The binder covers a largely hydrophobic surface of bacterial riboflavin synthase, made up of a helix near the C-terminus, the tail beyond it and neighbouring loops. The binder itself is a helical miniprotein of 69 residues.

Target sequence: MFTGLVERVGRIAAIHDKDGFKVLTVSLSKPEAYATQLGESIAINGCCLTVTQFDQTSMSFDVSFESLDKTNLGSLQLGSPVNLERALRMGDRLGGHMVSGHVDGRAMLTSIEEEEGGWNVFVEIPRDMSGYLIPKGSITLDGTSLTINGVEDLEHATRIRLTLIPLTMAHTTFGQLKAGWPLNVEVDLVGKYLERFASPYVQAGRAPKS

Starting binder: GPLARTQEIIKTSKSPLEGAQRALRFLRREEEKGDADAMDMWPAREHFLNHAKKLSPDDLFALIDFVKQ

Predicted structure:
């Protein structure tokens, strides 16, 4: 479990194709034992992965075919920046929102527009996630907990607007991203669970009363 | 803490739906503050979700509408 408060930005140092999966190696610019044990969970761009090897400067992760297909992990290249967050421990503070580390899909970063004192970021989210996109609600993009400032339904997608502060731009990959990047999306857990609870009733032909 | 407050909100509300709505509003405000220990927030959120799971279909749909506003 995670908060969506990115701790570090790492870089893809190696990508190895294996039979049915990939091994990603992520490096940090300073020698720092970021991973502390084998089997530890770390979110890479918001995708929860298990550390299979590590040293003072790097960590390696096995990435399943399903994760490569569903997330932007399959789009990473050598040198690509990635957001890193270690899993919560007992006694850790919850500074963002509750983030599972299970990516729901990808969205398209359409623009980043600098404004006085901040940045307006626009993202097109696939329509099947539209029900979870709420103004002033939370969303996780590439492992970064953000507040949705605007929502506009389009014919093909839902466009959201987020206002990012300088701290976010400096300490996450958002300071380096360009339009066209496929962002990993995790929608708010509360909304997902409520829809899951309602699913049997919808499948049985019940409709919301309004 | 957050768990005890969530339990109190649900227990003292006029209906199961009102309890869920008030509890969610409280939990969202605690998340915005960012001061709560994750260990305290986890049980509170779990208690809320367990309550929501037991709502009638009509109340559950109303809670979903509340979340989307």
């Amino acid at each position: 479990m995670f908060t969506g408060l990115v701790e570090r930005v790492g870089r893809i140092a190696a990508i190895h194709d294996k039979d049915g999966f990939k091994v990603l190696t992520v490096s940090l610019s300073k020698p720092e034992a970021y991973a502390t044990q084998l089997g530890e969970s770390i979110a890479i761009n918001g995708c929860c992965l298990t550390v299979t090897q590590f040293d003072q400067t790097s960590m390696s992760f096995d990435v399943s075919f399903e994760s490569l297909d569903k997330t932007n992990l399959g789009s990473l290249q050598l040198g690509s920046p990635v957001n890193l967050e270690r899993a919560l421990r007992m006694g850790d503070r919850l500074g963002g929102h509750m983030v599972s580390g299970h990516v729901d899909g990808r969205a398209m970063l359409t623009s980043i527009e600098e404004e006085e004192g901040g940045w307006n970021v626009f993202v097109e989210i696939p329509r099947d996630m539209s029900g979870y996109l709420i103004p002033k609600g939370s969303i996780t993009l590439d492992g970064t907990s953000l507040t949705i400032n605007g929502v506009e339904d389009l014919e093909h997608a839902t466009r959201i607007r987020l206002t990012l502060i300088p701290l976010t731009m400096a300490h996450t990959t958002f300071g380096q991203l360009k339009a066209g990047w496929p962002l990993n999306v995790e929608v708010d857990l509360v909304g997902k669970y409520l829809e899951r609870f309602a699913s049997p009733y919808v499948q049985a032909g019940r409709a919301p009363k309004s | 803490g957050p768990l005890a407050r969530t339990q109190e909100i649900i227990k003292t509300s006029k209906s199961p739906l009102e309890g869920a709505q008030r509890a969610l509003r409280f939990l969202r405000r605690e998340e915005e503050k960012g001061d709560a220990d994750a260990m305290d927030m986890w049980p509170a959120r779990e208690h809320f979700l367990n309550h929501a799971k037991k709502l009638s279909p009509d109340d559950l749909f109303a809670l979903i509408d509340f979340v989307k506003q």

Every structure and every change in binding described here is computed, not measured. Each round makes one or more replacements in the incumbent, the best binder so far, and is judged against it.

## Round 1: position 53

Where K to L at position 53 is made, predicted affinity slips. In the binder's third helix, K53 lies against the target's F197. Leucine might seem a natural partner for an aromatic ring, but the variant cannot be placed reliably on the target, so contacts offer no explanation. Lysine stays.

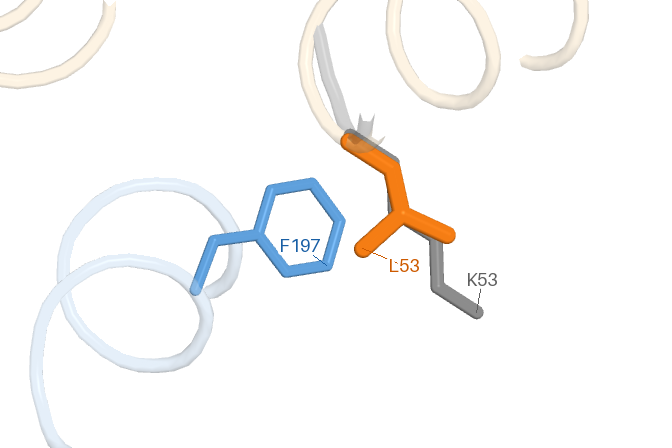
K to L at position 53 beside the target's F197, with the old side chain gray, the new one orange and target residues blue. Each close-up shows one of several predicted models, with close polar atoms joined by dashes; a bond that most other predictions lack is treated as absent in the text.

## Round 2: position 42

For W to L at position 42, the prediction shows no real departure from the incumbent. This third-helix tryptophan touches the target's M1 and M98; leucine reaches only M98. Meanwhile the binder's F61 and V67 pick up the target's Y201 and I134, which may compensate. The incumbent keeps W42.

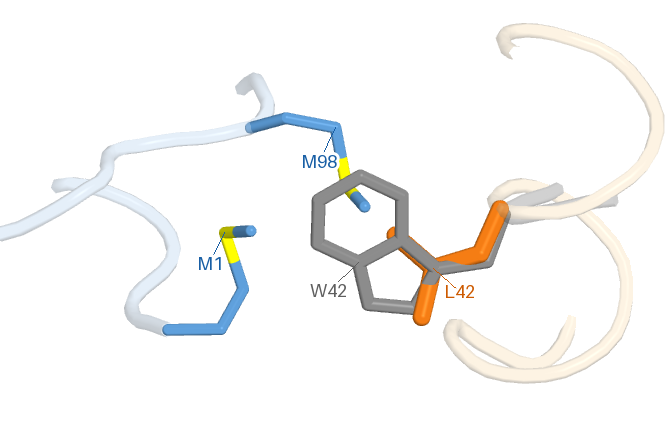
W to L at position 42, with the target's M1 and M98.

## Round 3: positions 39, 43 and 65

The mutant carrying M to F at position 39, P to D at position 43 and D to K at position 65 has greatly enhanced predicted binding. In the third helix, M39 touches only the target's M90, whereas the broad phenylalanine ring also covers M1, L88 and R89. Position 43 makes no lasting contact either way, though removing proline may relax the helix, and neighbouring W42 now reaches the target's V99, S100 and L189. In the fourth helix, D65 grazes the target's K209, while K65 hydrogen-bonds to the backbone of S210.

The credit cannot be divided. All three replacements enter the incumbent.

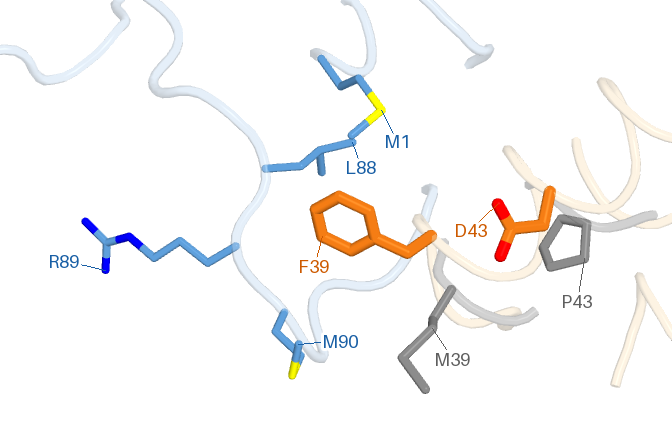
M to F at position 39 and P to D at position 43, with the target's M1, L88, R89 and M90.

## Round 4: position 24

With L to Y at position 24, computed affinity climbs. From the second helix, leucine only brushes the target's V190; the longer tyrosine settles against it, plausibly burying more nonpolar surface. The binder's R28 also gains hydrogen bonds to the target's S138 and the backbone of K136. Y24 is carried forward.

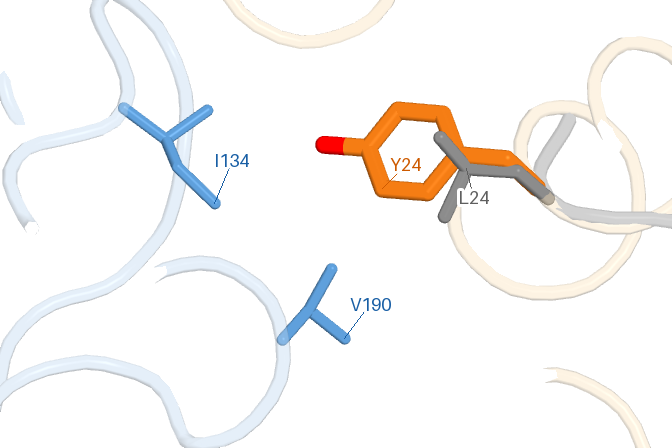
L to Y at position 24, with the target's I134 and V190.

## Round 5: position 31

For E to Y at position 31, the forecast is a steep decline from the incumbent. This second-helix glutamate rests against the target's H97. The variant yields no trustworthy binding arrangement, so crowding by the rigid ring is only a guess. E31 remains.

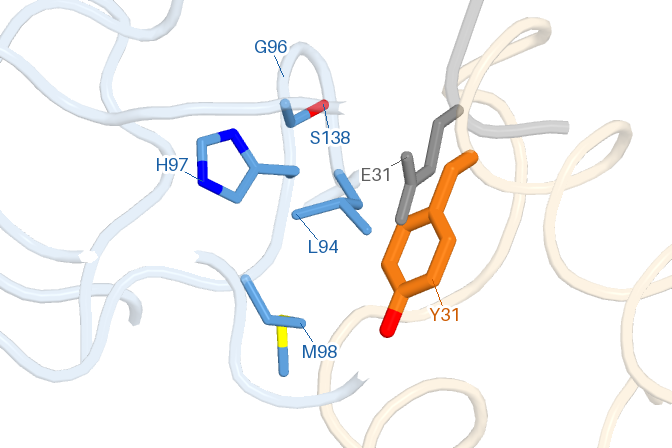
E to Y at position 31, with the target's L94, G96, H97, M98 and S138.

## Round 6: position 60

Mutating L to Q at position 60 sharply diminishes modelled binding. L60, in the fourth helix, nestles among the target's F197, A198 and Y201. Glutamine keeps only a glancing touch on F197, and the binder's P57 loses the target's R206. A polar amide probably suits this greasy patch poorly. Leucine is retained.

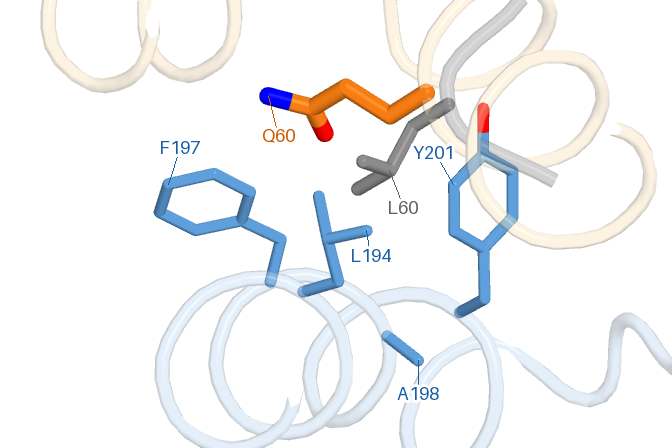
L to Q at position 60, with the target's L194, F197, A198 and Y201.

## Round 7: positions 28, 53 and 60

Where R to H at position 28, K to E at position 53 and L to M at position 60 are combined, predicted affinity falls steeply. In the second helix, R28 touches the target's G137 and hydrogen-bonds to K136 and S138; the shorter histidine scarcely reaches K136. E53 still meets the target's F197, and M60 keeps all of leucine's partners.

The visible loss is at position 28, but the charge reversal or the more flexible methionine could also matter. The incumbent stands.

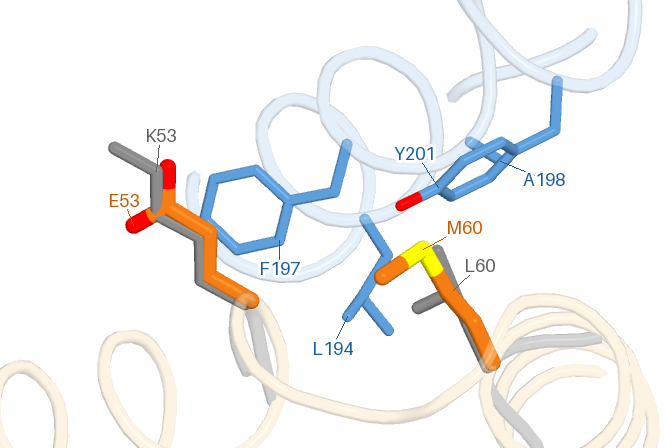
L to M at position 60 and K to E at position 53, with the target's L194, F197, A198 and Y201.

## Round 8: positions 37, 49 and 58

For D to E at position 37, L to Y at position 49 and D to L at position 58, the prediction is a large decline. In a binder loop, E37 turns a faint contact with the target's G91 into a backbone hydrogen bond. Third-helix Y49 keeps leucine's partner, the target's Y193, and adds F197 and a hydrogen bond to the V190 backbone. Yet the binder's R45 and F48 lose V190, and its F39 loses L88. In the fourth helix, L58 gives up aspartate's salt bridge to the target's R206 and its contact with K209.

New contacts can evidently come at the expense of old ones. None of these replacements is kept.

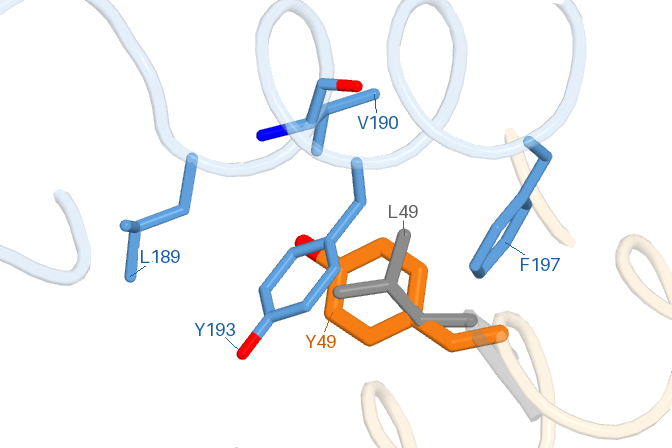
L to Y at position 49, with the target's L189, V190, Y193 and F197.

## Round 9: position 45

The mutant with R to Y at position 45 shows enhanced computed binding. Both side chains reach from the third helix to the target's M98 and V190. The partners are unchanged, but an uncharged ring probably suits these nonpolar residues better than arginine does. The binder's R28 also trades its hydrogen bonds for a salt bridge with the target's D188. Y45 joins the incumbent.

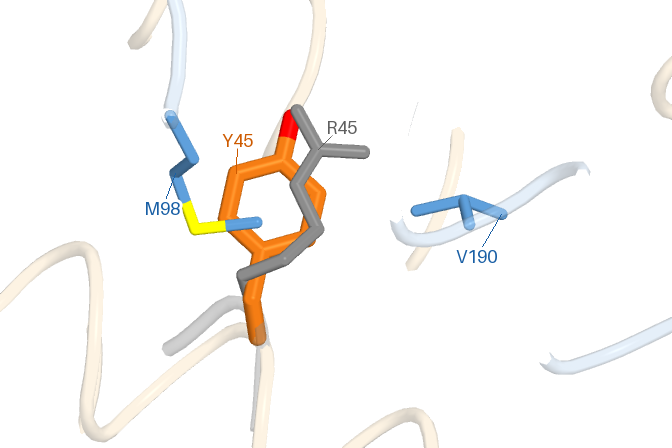
R to Y at position 45, with the target's M98 and V190.

## Round 10: position 52

With A to E at position 52, predicted affinity drops heavily. This third-helix alanine sits just within reach of the target's L194 and F197. No dependable complex emerges for the variant, though a larger, charged group would plausibly be hard to accommodate beside these hydrophobic residues. Alanine stays.

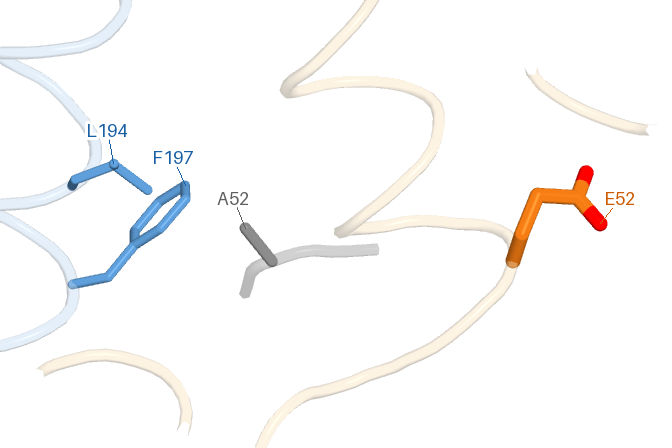
A to E at position 52, laid onto the earlier design's pose, with the target's L194 and F197.

## Round 11: positions 28, 64 and 65

For R to M at position 28, I to A at position 64 and K to N at position 65, the models give a major decline. Methionine loses the salt bridge to the target's D188. In the fourth helix, alanine is too short to maintain isoleucine's close contact with the target's L194. K65 has no stable partner in this incumbent, and asparagine merely skims the target's K209.

Lost hydrophobic contact is a plausible cause, but no replacement is isolated. All are discarded.

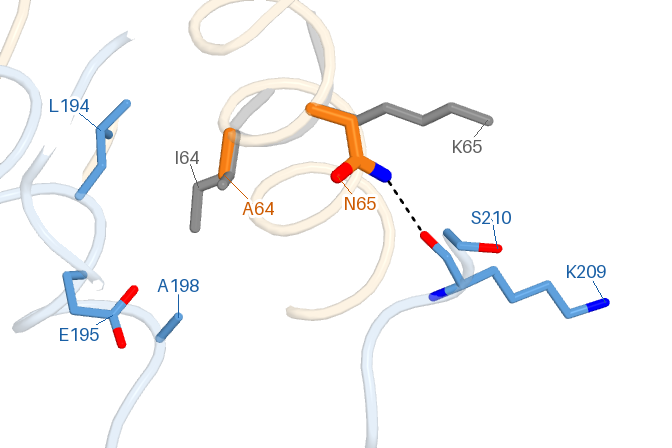
I to A at position 64 and K to N at position 65, with the target's L194, E195, A198, K209 and S210.

## Round 12: position 64

Mutating I to Y at position 64 diminishes predicted binding. Tyrosine keeps the target's L194 and adds a hydrogen bond to E195. However, the binder's L49, P57 and D58 lose the target's F197, R206 and K209, respectively. The bulky ring may shift the fourth helix, costing more than the new bond repays. I64 remains.

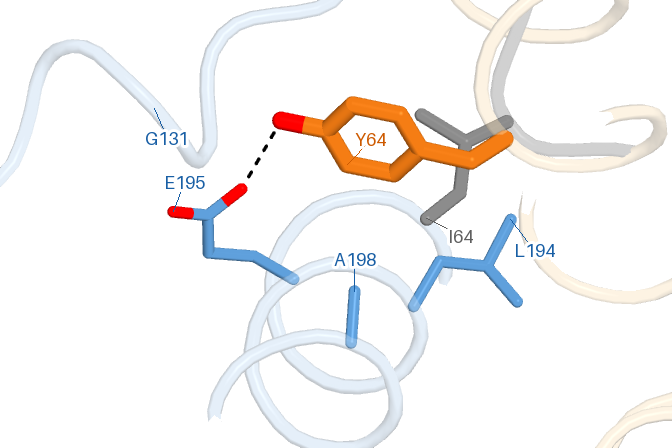
I to Y at position 64, with the target's G131, L194, E195 and A198.

## Round 13: positions 41, 45 and 46

Where M to Y at position 41, Y to L at position 45 and E to Q at position 46 are made, computed affinity is essentially preserved. All lie in the third helix. Y41 adds the target's M98 to methionine's contact with L94, while L45 keeps M98 but loses V190. Position 46 stays clear of the target. Gains and losses may cancel, and the incumbent is unchanged.

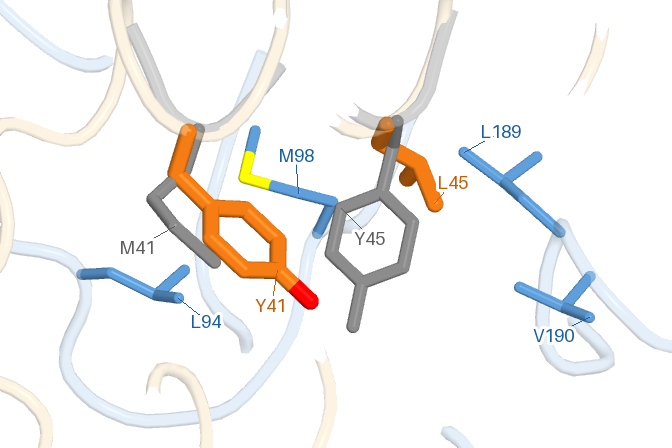
Y to L at position 45 and M to Y at position 41, with the target's L94, M98, L189 and V190.

## Round 14: position 28

For R to Y at position 28, the prediction is about level with the incumbent. The salt bridge to the target's D188 gives way to a hydrogen bond with the K136 backbone. A positive charge therefore seems dispensable here, at least when another polar contact takes over. Arginine is retained.

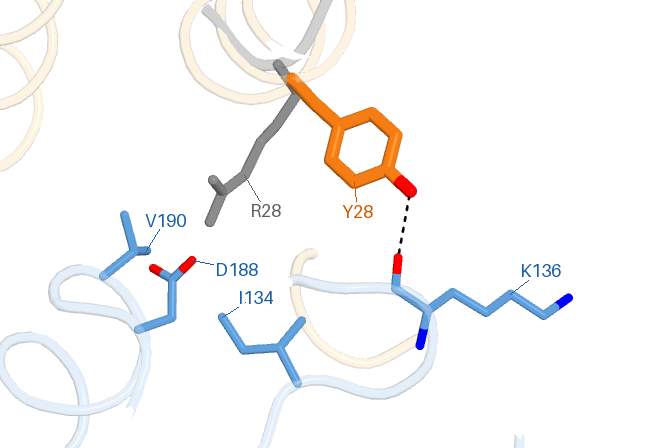
R to Y at position 28, with the target's I134, K136, D188 and V190.

## Round 15: positions 24, 38 and 64

The mutant with Y to W at position 24, A to E at position 38 and I to G at position 64 has greatly diminished predicted binding. In the incumbent, Y24 meets the target's V190 and I64 meets its L194. Third-helix A38 tucks against the target's L88, R93 and L94, with a backbone hydrogen bond to D92.

The variant's placement is too uncertain to interpret. Glutamate could crowd a tight site, glycine could loosen its helix, and tryptophan could be too large. None is adopted.

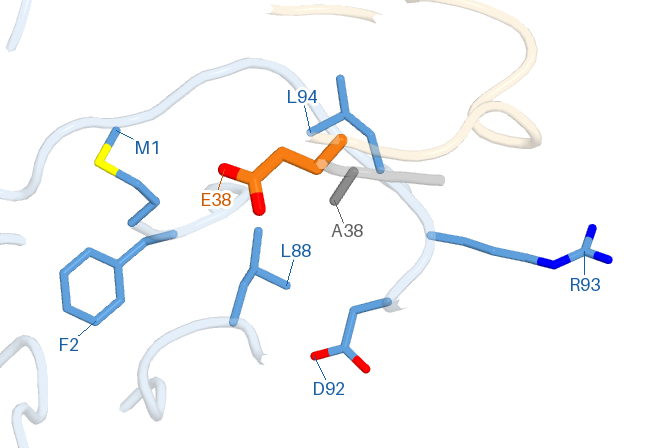
A to E at position 38, with the target's M1, F2, L88, D92, R93 and L94.

## Round 16: position 36

With A to G at position 36, modelled affinity holds roughly steady. This loop residue hydrogen-bonds to the target's L94 backbone to backbone, which glycine does equally well, so the methyl group appears to matter little. The incumbent keeps alanine.

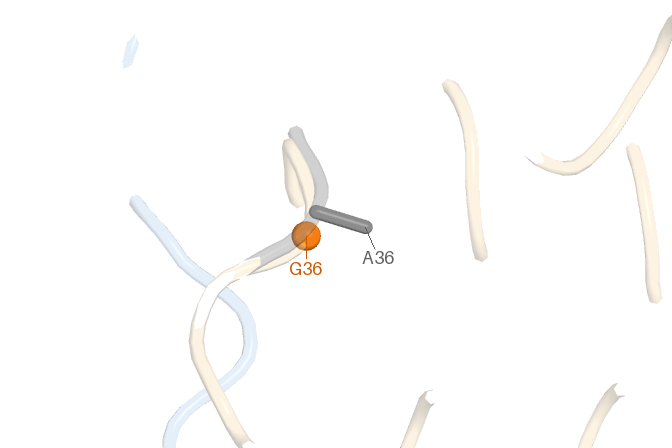
A to G at position 36, with no target residue near enough to be drawn.

## What the predictions favor

The best design is the incumbent from round 9, combining Y24, F39, D43, Y45 and K65. It is predicted to bind far better than the starting binder, with a confidently modelled interface.

Final binder: GPLARTQEIIKTSKSPLEGAQRAYRFLRREEEKGDADAFDMWDAYEHFLNHAKKLSPDDLFALIKFVKQ

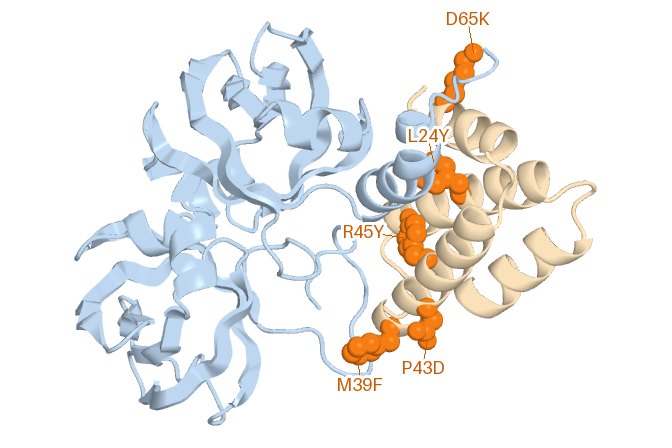
The whole final complex, with the target pale blue, the binder pale orange and side chains that differ from the start as orange spheres.

The predictions favor aromatic side chains over the target's exposed nonpolar residues: tyrosine at binder positions 24 and 45, around V190 and M98, and, with shared credit, phenylalanine at 39 near M1 and M90. W42 contacts this region broadly, although leucine serves about as well in the starting design.

Along the target's helix, they favor medium-sized hydrophobic residues, L60 against F197, A198 and Y201, and I64 against L194, with a small alanine at 52. At the margins, they support keeping E31 and K53. The best model also retains the backbone hydrogen bonds of binder residues 36 and 38, and salt bridges from D58 and K68 to the target's K209 and E195, though none is tested alone. Positions 28 and 36 allow some variation.

The choices to avoid are a polar side chain at 60, an acid at 52, tyrosine at 31 or 64, and leucine at 53. More tentatively, the predictions also argue against shrinking position 64, enlarging position 38, or gaining a hydrogen bond at the cost of established hydrophobic contacts.